# Fitting a minibinder to a helical site on the TNT 1-94 Pol polyprotein

A surface that mixes exposed nonpolar groups with acidic side chains poses a particular chemical problem: a binder has to cover the former without stripping water from the latter, unless it offers them polar partners in return. The site considered here, on the retrovirus-related Pol polyprotein from transposon TNT 1-94, was such a surface. All structures and binding outcomes described were computed predictions, and none came from an experiment.

Target sequence: MKQKYQGNTRVKRAQLQALRKEFEILHMKAGKTVNDFFARTLTIANRLKANGENKGDAGVVEKNLRSMTPKFNYVVCSIEESKDTSTITIDELQSSLLVHEKCMSSPVADEQALKIAHGEQSGGRG

Starting binder sequence: SSEEEEEEDRAEIRRLIRELLRAAADNPEKRPSIAYVIRLLLNGSGFSLKQIARVLRRMLRMARQ

A model of the two together, with the target as the first chain:
Amino acid sequence: MKQKYQGNTRVKRAQLQALRKEFEILHMKAGKTVNDFFARTLTIANRLKANGENKGDAGVVEKNLRSMTPKFNYVVCSIEESKDTSTITIDELQSSLLVHEKCMSSPVADEQALKIAHGEQSGGRG
Amino acid sequence: SSEEEEEEDRAEIRRLIRELLRAAADNPEKRPSIAYVIRLLLNGSGFSLKQIARVLRRMLRMARQ
């Protein structure tokens, strides 16, 4: 029934503390992809779970949203306003961010924003 | 009336977009993500006019920093 006592407890506690620190300092690095970042956060979150600390989807989602590079600041704002981030899954967030990552660097996005602004000015002909 | 309120919201959204695009012209690294999110808000389903305005106001605050 009981396992080894103080030796296992001390080793388990040290492992958990190291993993907690690793998770805490983790952030998306400039020039790295959304997939690279999520792979790292999931690896650490799974190791935490194996050591008795389950961050859950909500915990990983919150961490990832807080730890993106600045180019994602506006996308994160839109996600937080439109979704209950405590209930979306890690896969849902990752899939969404992959689309946004690809689309944000497109010159087409600049052209479409300009068309929207011009359409407003053109619509003033009434 | 709700029709008048809706038109006021649309006018506010148009104003915020113009200000955001002006801020983006001064910050080339921010420009693609600002332009993309403006398109996302206006073309995406599931955003109310109030939500669009709230996101645009937050974006403008960040863009001016």

The binder had 65 residues, so every residue numbered above 65 below belongs to the target, and all the others to the binder. In the starting model, binder helix 3 lay along the target helix bearing Y74, C77, S78, E80 and E81. Binder helix 2 reached from Y74 and V75 across to H100, C103 and M104. Each candidate was made from, and compared with, the best design so far, called the reference.

## The contact faces of helices 2 and 3

The first candidate combined R31K and Y36T, and it ranked far lower than the starting design. No reliable complex emerged. R31 had only grazed the target, whereas Y36 had rested against V75, H100, C103 and M104 and hydrogen-bonded to H100. A short threonine probably could not fill that space, although the two mutations were not tested separately.

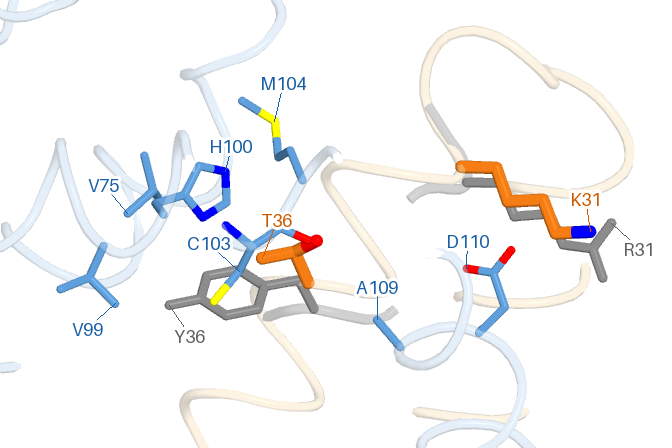
Y36T and R31K near target V75, H100, M104 and D110, with old side chains in gray, new ones in orange and target residues in blue. These views use one predicted model apiece and draw its polar contacts as dashes; a bond that most other predictions lack is treated as absent in the text.

With V55E and M59L in helix 3, predicted binding was much weaker, and the binder could not be placed with confidence. V55 had touched S78 and E81, while M59 had leaned on Y74. Repulsion between the new glutamate and E81 was a plausible cause, with the share of M59L unknown.

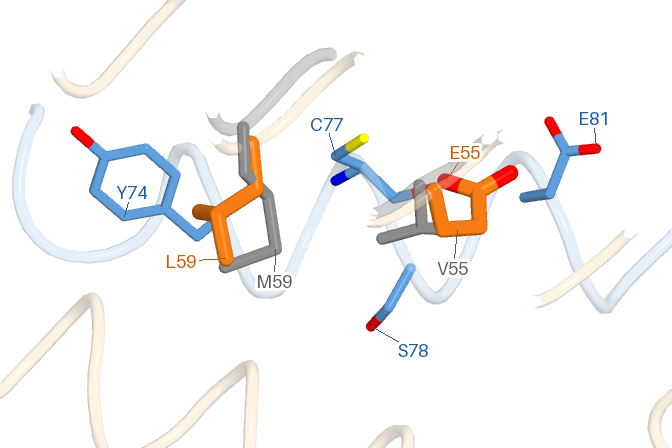
V55E and M59L, laid onto the reference pose, beside target Y74, C77, S78 and E81.

P32K and R39Q, both in helix 2, were predicted to strengthen binding. Proline had hardly reached M104 and D110, but lysine lay against both and hydrogen-bonded to the M104 backbone. Q39 kept a hydrogen bond to Q112. Nearby, S33 replaced Y36 as the hydrogen-bond partner of H100, and E29 met K71 and M104. The reach of lysine offered a likely, though unisolated, explanation. This candidate became the reference.

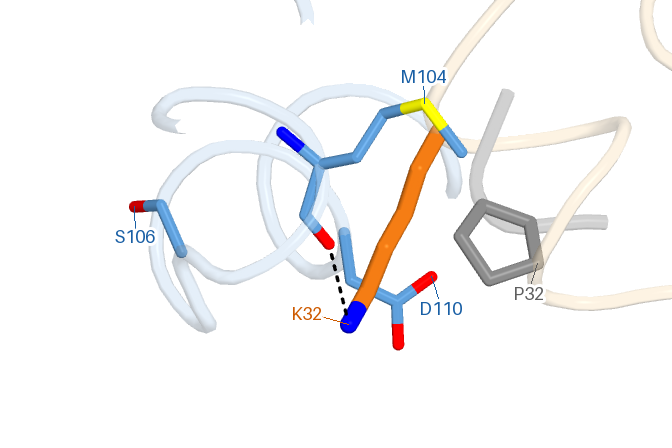
P32K with target M104, S106 and D110.

A candidate carrying K30F, R31T, K32Y and F47Q ranked far lower. F30 settled against Y74, but T31 gave up the arginine's salt bridge to D110, Y32 lost the backbone hydrogen bond to M104, and Q47 in the loop only brushed S82. Together, these losses apparently outweighed the new aromatic contact.

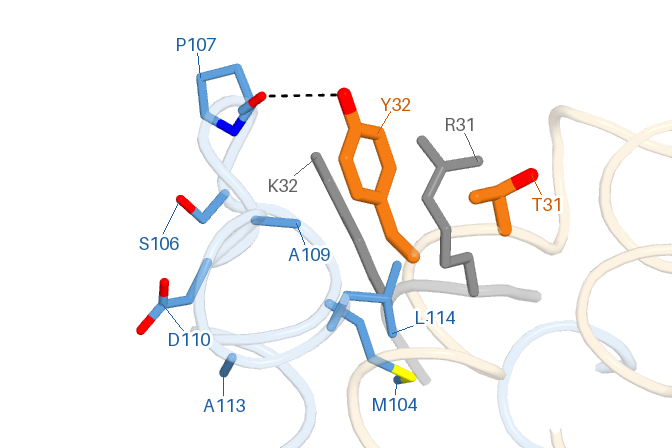
K32Y and R31T with target M104, S106, P107, D110 and L114.

## Around target Y74 and the acidic residues

After E29Y and M59W, the modelled interaction became much weaker and had no dependable geometry. E29 had contacted K71 and M104, and M59 had contacted Y74. Rigid rings may have been too bulky to replace these flexible chains at either position.

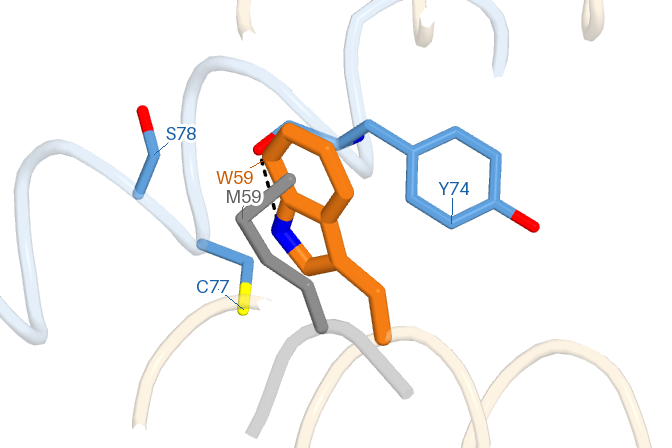
M59W with target Y74, C77 and S78.

The combination of K30M, R54Y, R58V and M62L was predicted to weaken binding greatly, leaving the binder's position uncertain. In the reference, R54 had formed a salt bridge with E81, and R58 with both E80 and E81. Removing these positive partners from an acidic patch was the most evident liability, but the changes at 30 and 62, both near Y74, could also have contributed.

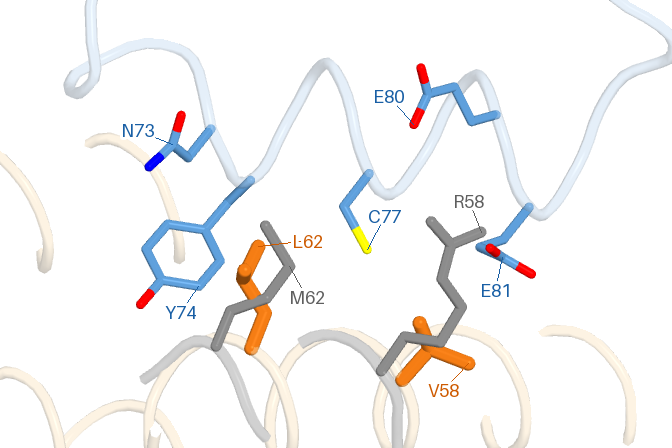
R58V and M62L with target N73, Y74, C77, E80 and E81.

F47S with M59I left the ranking about the same. The loop lost its contact with S82, and R58 lost its salt bridge to E80, while I59 kept Y74 and also reached C77. Position 59 thus accepted another medium-sized nonpolar side chain, and the ring at 47 seemed dispensable. Neither mutation was carried forward.

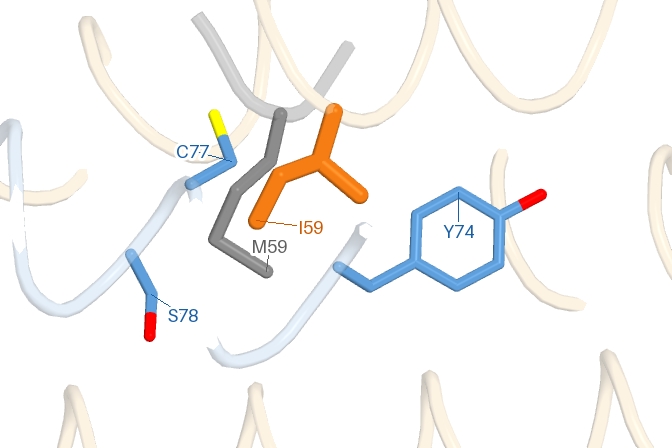
M59I with target Y74, C77 and S78.

Predicted binding was far weaker with K30R, R31K, V37K and R58E, and no trustworthy arrangement was found. The first two mutations conserved charge. By contrast, V37K put a charge where valine had covered Y74 and V75, and R58E set an acid opposite E80 and E81. Either the cost of burying lysine or repulsion among the glutamates could have explained the result.

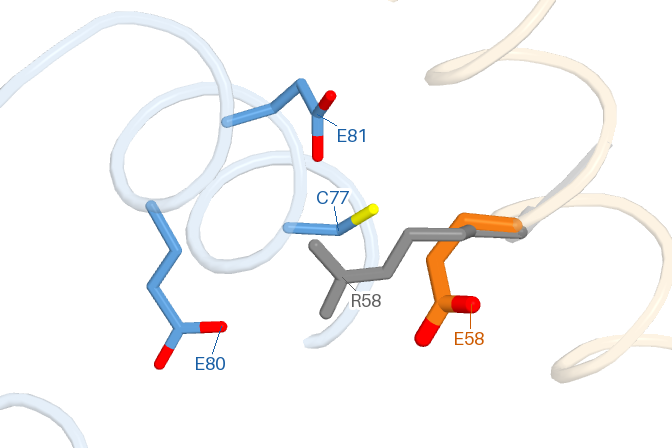
R58E, laid onto the reference pose, with target C77, E80 and E81.

R31D and M62Y together made little difference to predicted binding. D31 lost the salt bridge to D110, while Y62 met N73, Y74 and C77 as methionine had. Elsewhere, V55 and M59 gained contact with C77, and Q51 with E81. The salt bridge from position 31 was apparently either minor or compensated. The reference stayed as it was.

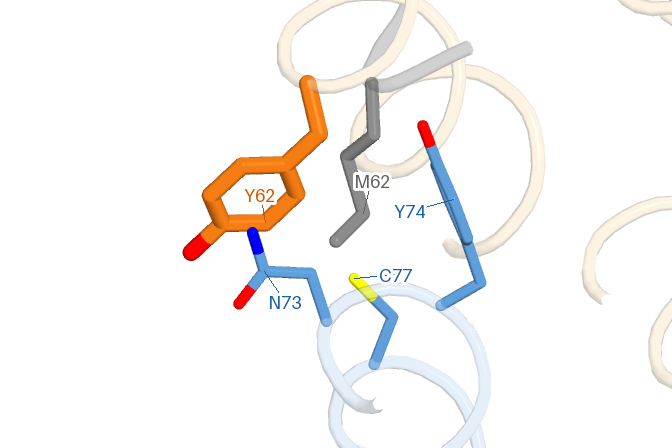
M62Y with target N73, Y74 and C77.

The next candidate, with L21Q, A35S, Q51Y and V55T, ranked higher. Where Q51 had only skimmed E81, tyrosine lay against E81 and S82 and hydrogen-bonded to the S78 backbone. T55, similar in shape to valine, kept S78 and E81 and added C77, and R54 gained a hydrogen bond to the E81 backbone. Positions 21 and 35 lost their contacts with I116 and A113, respectively, which suggested that the benefit came from helix 3. All four mutations passed into the new reference.

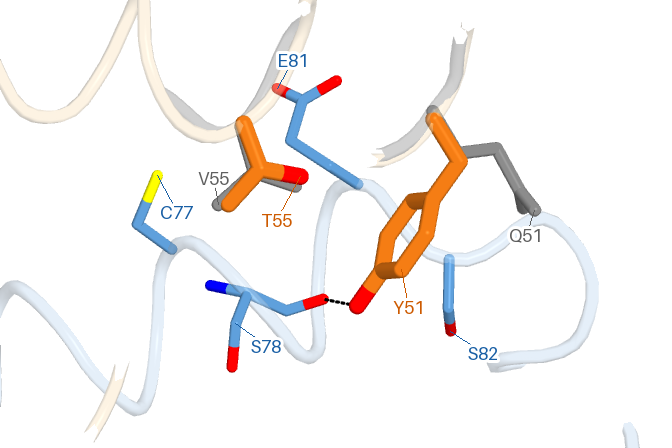
V55T and Q51Y with target C77, S78, E81 and S82, the old binder laid onto the new pose.

## Helix 2 and the end of helix 3

Introducing K32P, I34L, S35P and V37F made the modelled interaction far weaker, with no well-defined complex. K32 had contacted C103, M104 and E111 and bonded to the S106 backbone, while I34 and V37 had both touched Y74. Proline had been accommodated at 32 in the starting design, but another at 35, deeper into the helix, may have distorted it. Crowding by F37 was also possible.

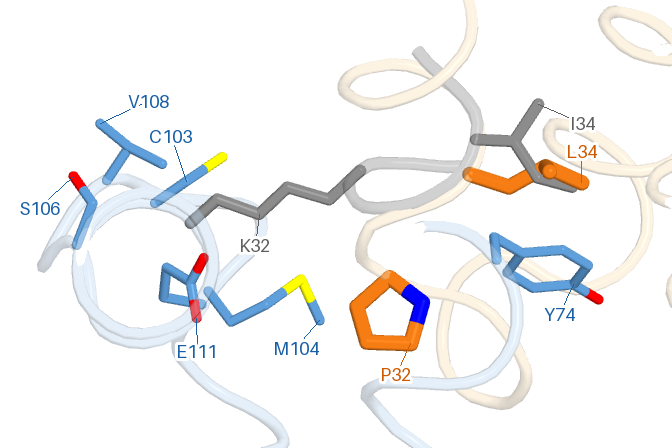
K32P and I34L, laid onto the reference pose, with target Y74, C103, M104, S106 and E111.

V37L paired with L41Y ranked far lower and gave no reliable placement. V37 had fitted against Y74 and V75, and L41 had lain just within reach of S78. Both replacements were larger, so one or both may have held helix 2 away from the target.

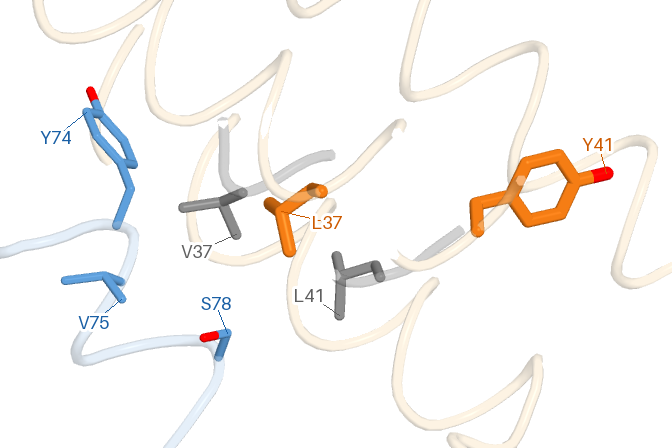
V37L and L41Y, laid onto the reference pose, with target Y74, V75 and S78.

K30Q and M62F were predicted to weaken binding sharply. Q30 gained a hydrogen bond to Y74, but F62 kept only C77, losing N73 and Y74, and T55 slipped from E81. Since the similarly sized tyrosine had been tolerated at 62 in an earlier reference, ring size was not a sufficient explanation, and the contacts did not clearly account for so large a drop.

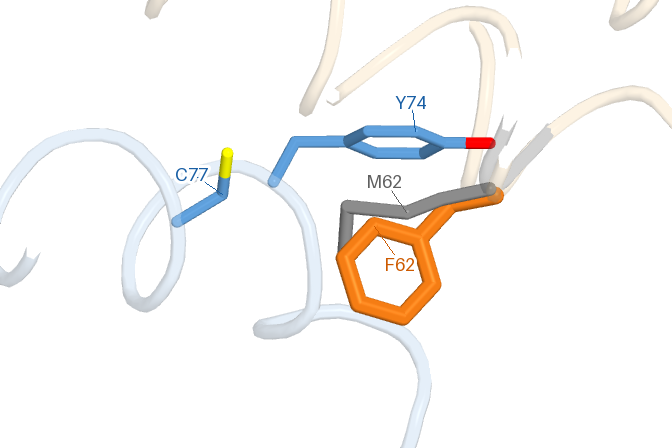
M62F with target Y74 and C77, the old binder laid onto the new pose.

When K32M was combined with M62Y, predicted binding was much weaker and the docking became uncertain. The earlier tolerance of M62Y pointed tentatively to K32M. Methionine has much of the length of lysine, but lacks the charged amino group needed to bond with a backbone carbonyl such as that of S106.

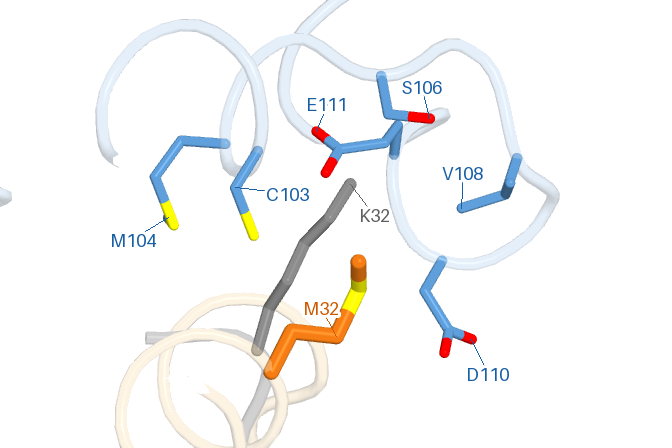
K32M, laid onto the reference pose, with target C103, M104, S106, D110 and E111.

With Y36L and M62I, the modelled interaction became stronger. L36 retained H100 and C103, gave up V99 and reached the nonpolar M104 and L114. I62 kept N73 and Y74 while releasing C77. In addition, K30 settled against Y74 and R58 against E80. A better nonpolar fit at 36 was a reasonable inference, though the gain belonged to the pair. Both mutations were carried forward.

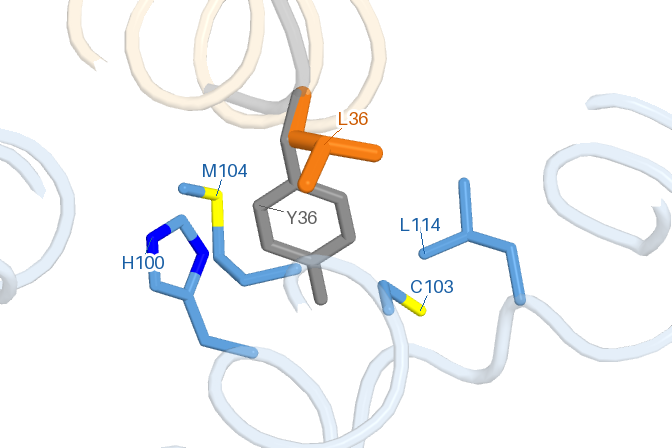
Y36L with target H100, C103, M104 and L114, the old binder laid onto the new pose.

## Polar anchors and their nonpolar neighbours

The candidate bearing Q39F, G44T, R58V and M59V ranked far lower than this new reference, and its binding mode was unresolved. Q39 and G44 had made little or no target contact, whereas R58 had paired with E80 and E81 and M59 had covered Y74 and C77. The valines probably supplied too little reach and, at 58, no charge. Replacing glycine might also have strained the loop.

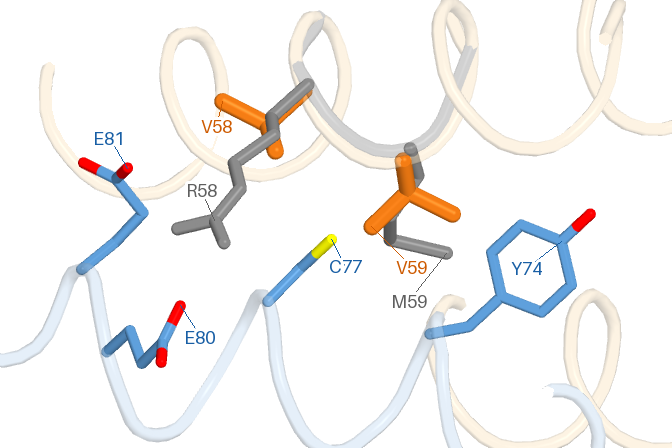
R58V and M59V, laid onto the reference pose, with target Y74, C77, E80 and E81.

K32R, L36Y, N43E and Y51Q together produced far weaker predicted binding. K32 had bonded to the backbone of C103, M104 and S106 and formed a salt bridge with D110. Arginine, despite its equal charge, merely rested on M104. Y36 lost M104 and L114, and Q51 exchanged the tyrosine's contacts for a hydrogen bond to the E81 backbone. Position 43 stayed off the interface. The cost was probably spread over both helices.

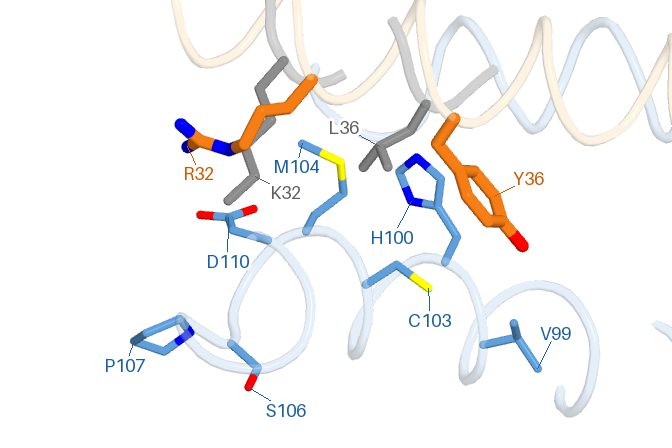
K32R and L36Y with target V99, H100, C103, M104, S106 and D110.

For Y51F with M59G, the modelled interaction was much weaker. The binder adopted a different pose, in which F51 met A113, L114 and A117 and G59 had no lasting target contact. Losing the hydroxyl near S78, the side chain over Y74 and C77, or both, may have dislodged helix 3. Glycine also tends to destabilize helices.

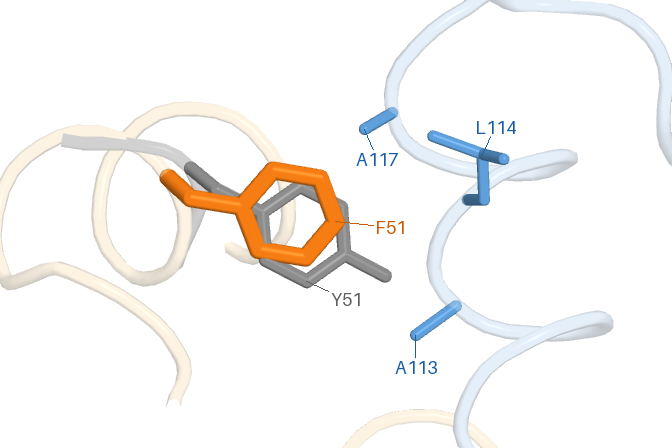
Y51F with target A113, L114 and A117, the old binder laid onto the new pose.

A candidate with E29N, S33L, R58K and M59W ranked far lower and yielded no credible complex. E29 had been marginal, but S33L removed the hydroxyl beside H100, R58K shortened the partner of E80 and E81, and M59W added bulk at Y74 and C77. Any of these three could have been responsible.

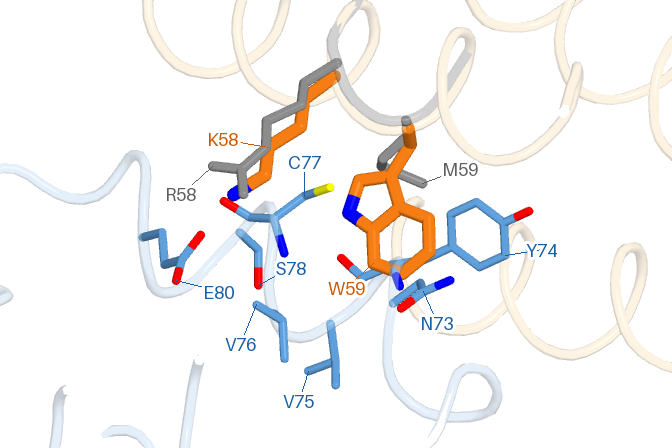
R58K and M59W, laid onto the reference pose, with target N73, Y74, C77, S78 and E80.

## The assembled interface

The best design was the reference established by Y36L and M62I, which also carried L21Q, P32K, A35S, R39Q, Q51Y and V55T. It ranked far higher than the starting design, and its interface was predicted with confidence.

Final binder sequence: SSEEEEEEDRAEIRRLIRELQRAAADNPEKRKSISLVIQLLLNGSGFSLKYIARTLRRMLRIARQ

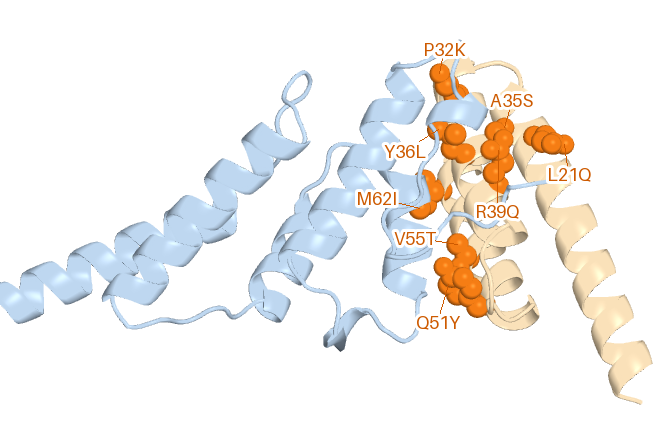
The whole final complex, with the target in pale blue, the binder in pale orange and side chains that differ from the start as orange spheres.

The predictions favored a binder that engaged three regions of the target. Around Y74, they favored nonpolar side chains of modest size: I34, V37, M59 and I62, flanked by K30 and A63. Isoleucine was tolerated at 59, while aromatic residues at 62 gave mixed results. Along the stretch from S78 to S82, they favored arginines at 54 and 58 opposite the glutamates, a small uncharged residue at 55, and a tyrosine at 51 offering both a ring and a hydrogen-bond donor. Near H100 and M104, they favored lysine at 32 to reach the backbone and D110, a small hydrogen-bonding serine at 33, and leucine at 36. Contacts from positions 21, 31, 35 and 47 appeared expendable.

Because mutations always came in groups, the warnings for single positions remained inferences. The predictions disfavored candidates that replaced K32 or R58, put an acid at 55, enlarged V37, shrank position 36 to threonine, or took position 59 to the extremes of glycine or tryptophan.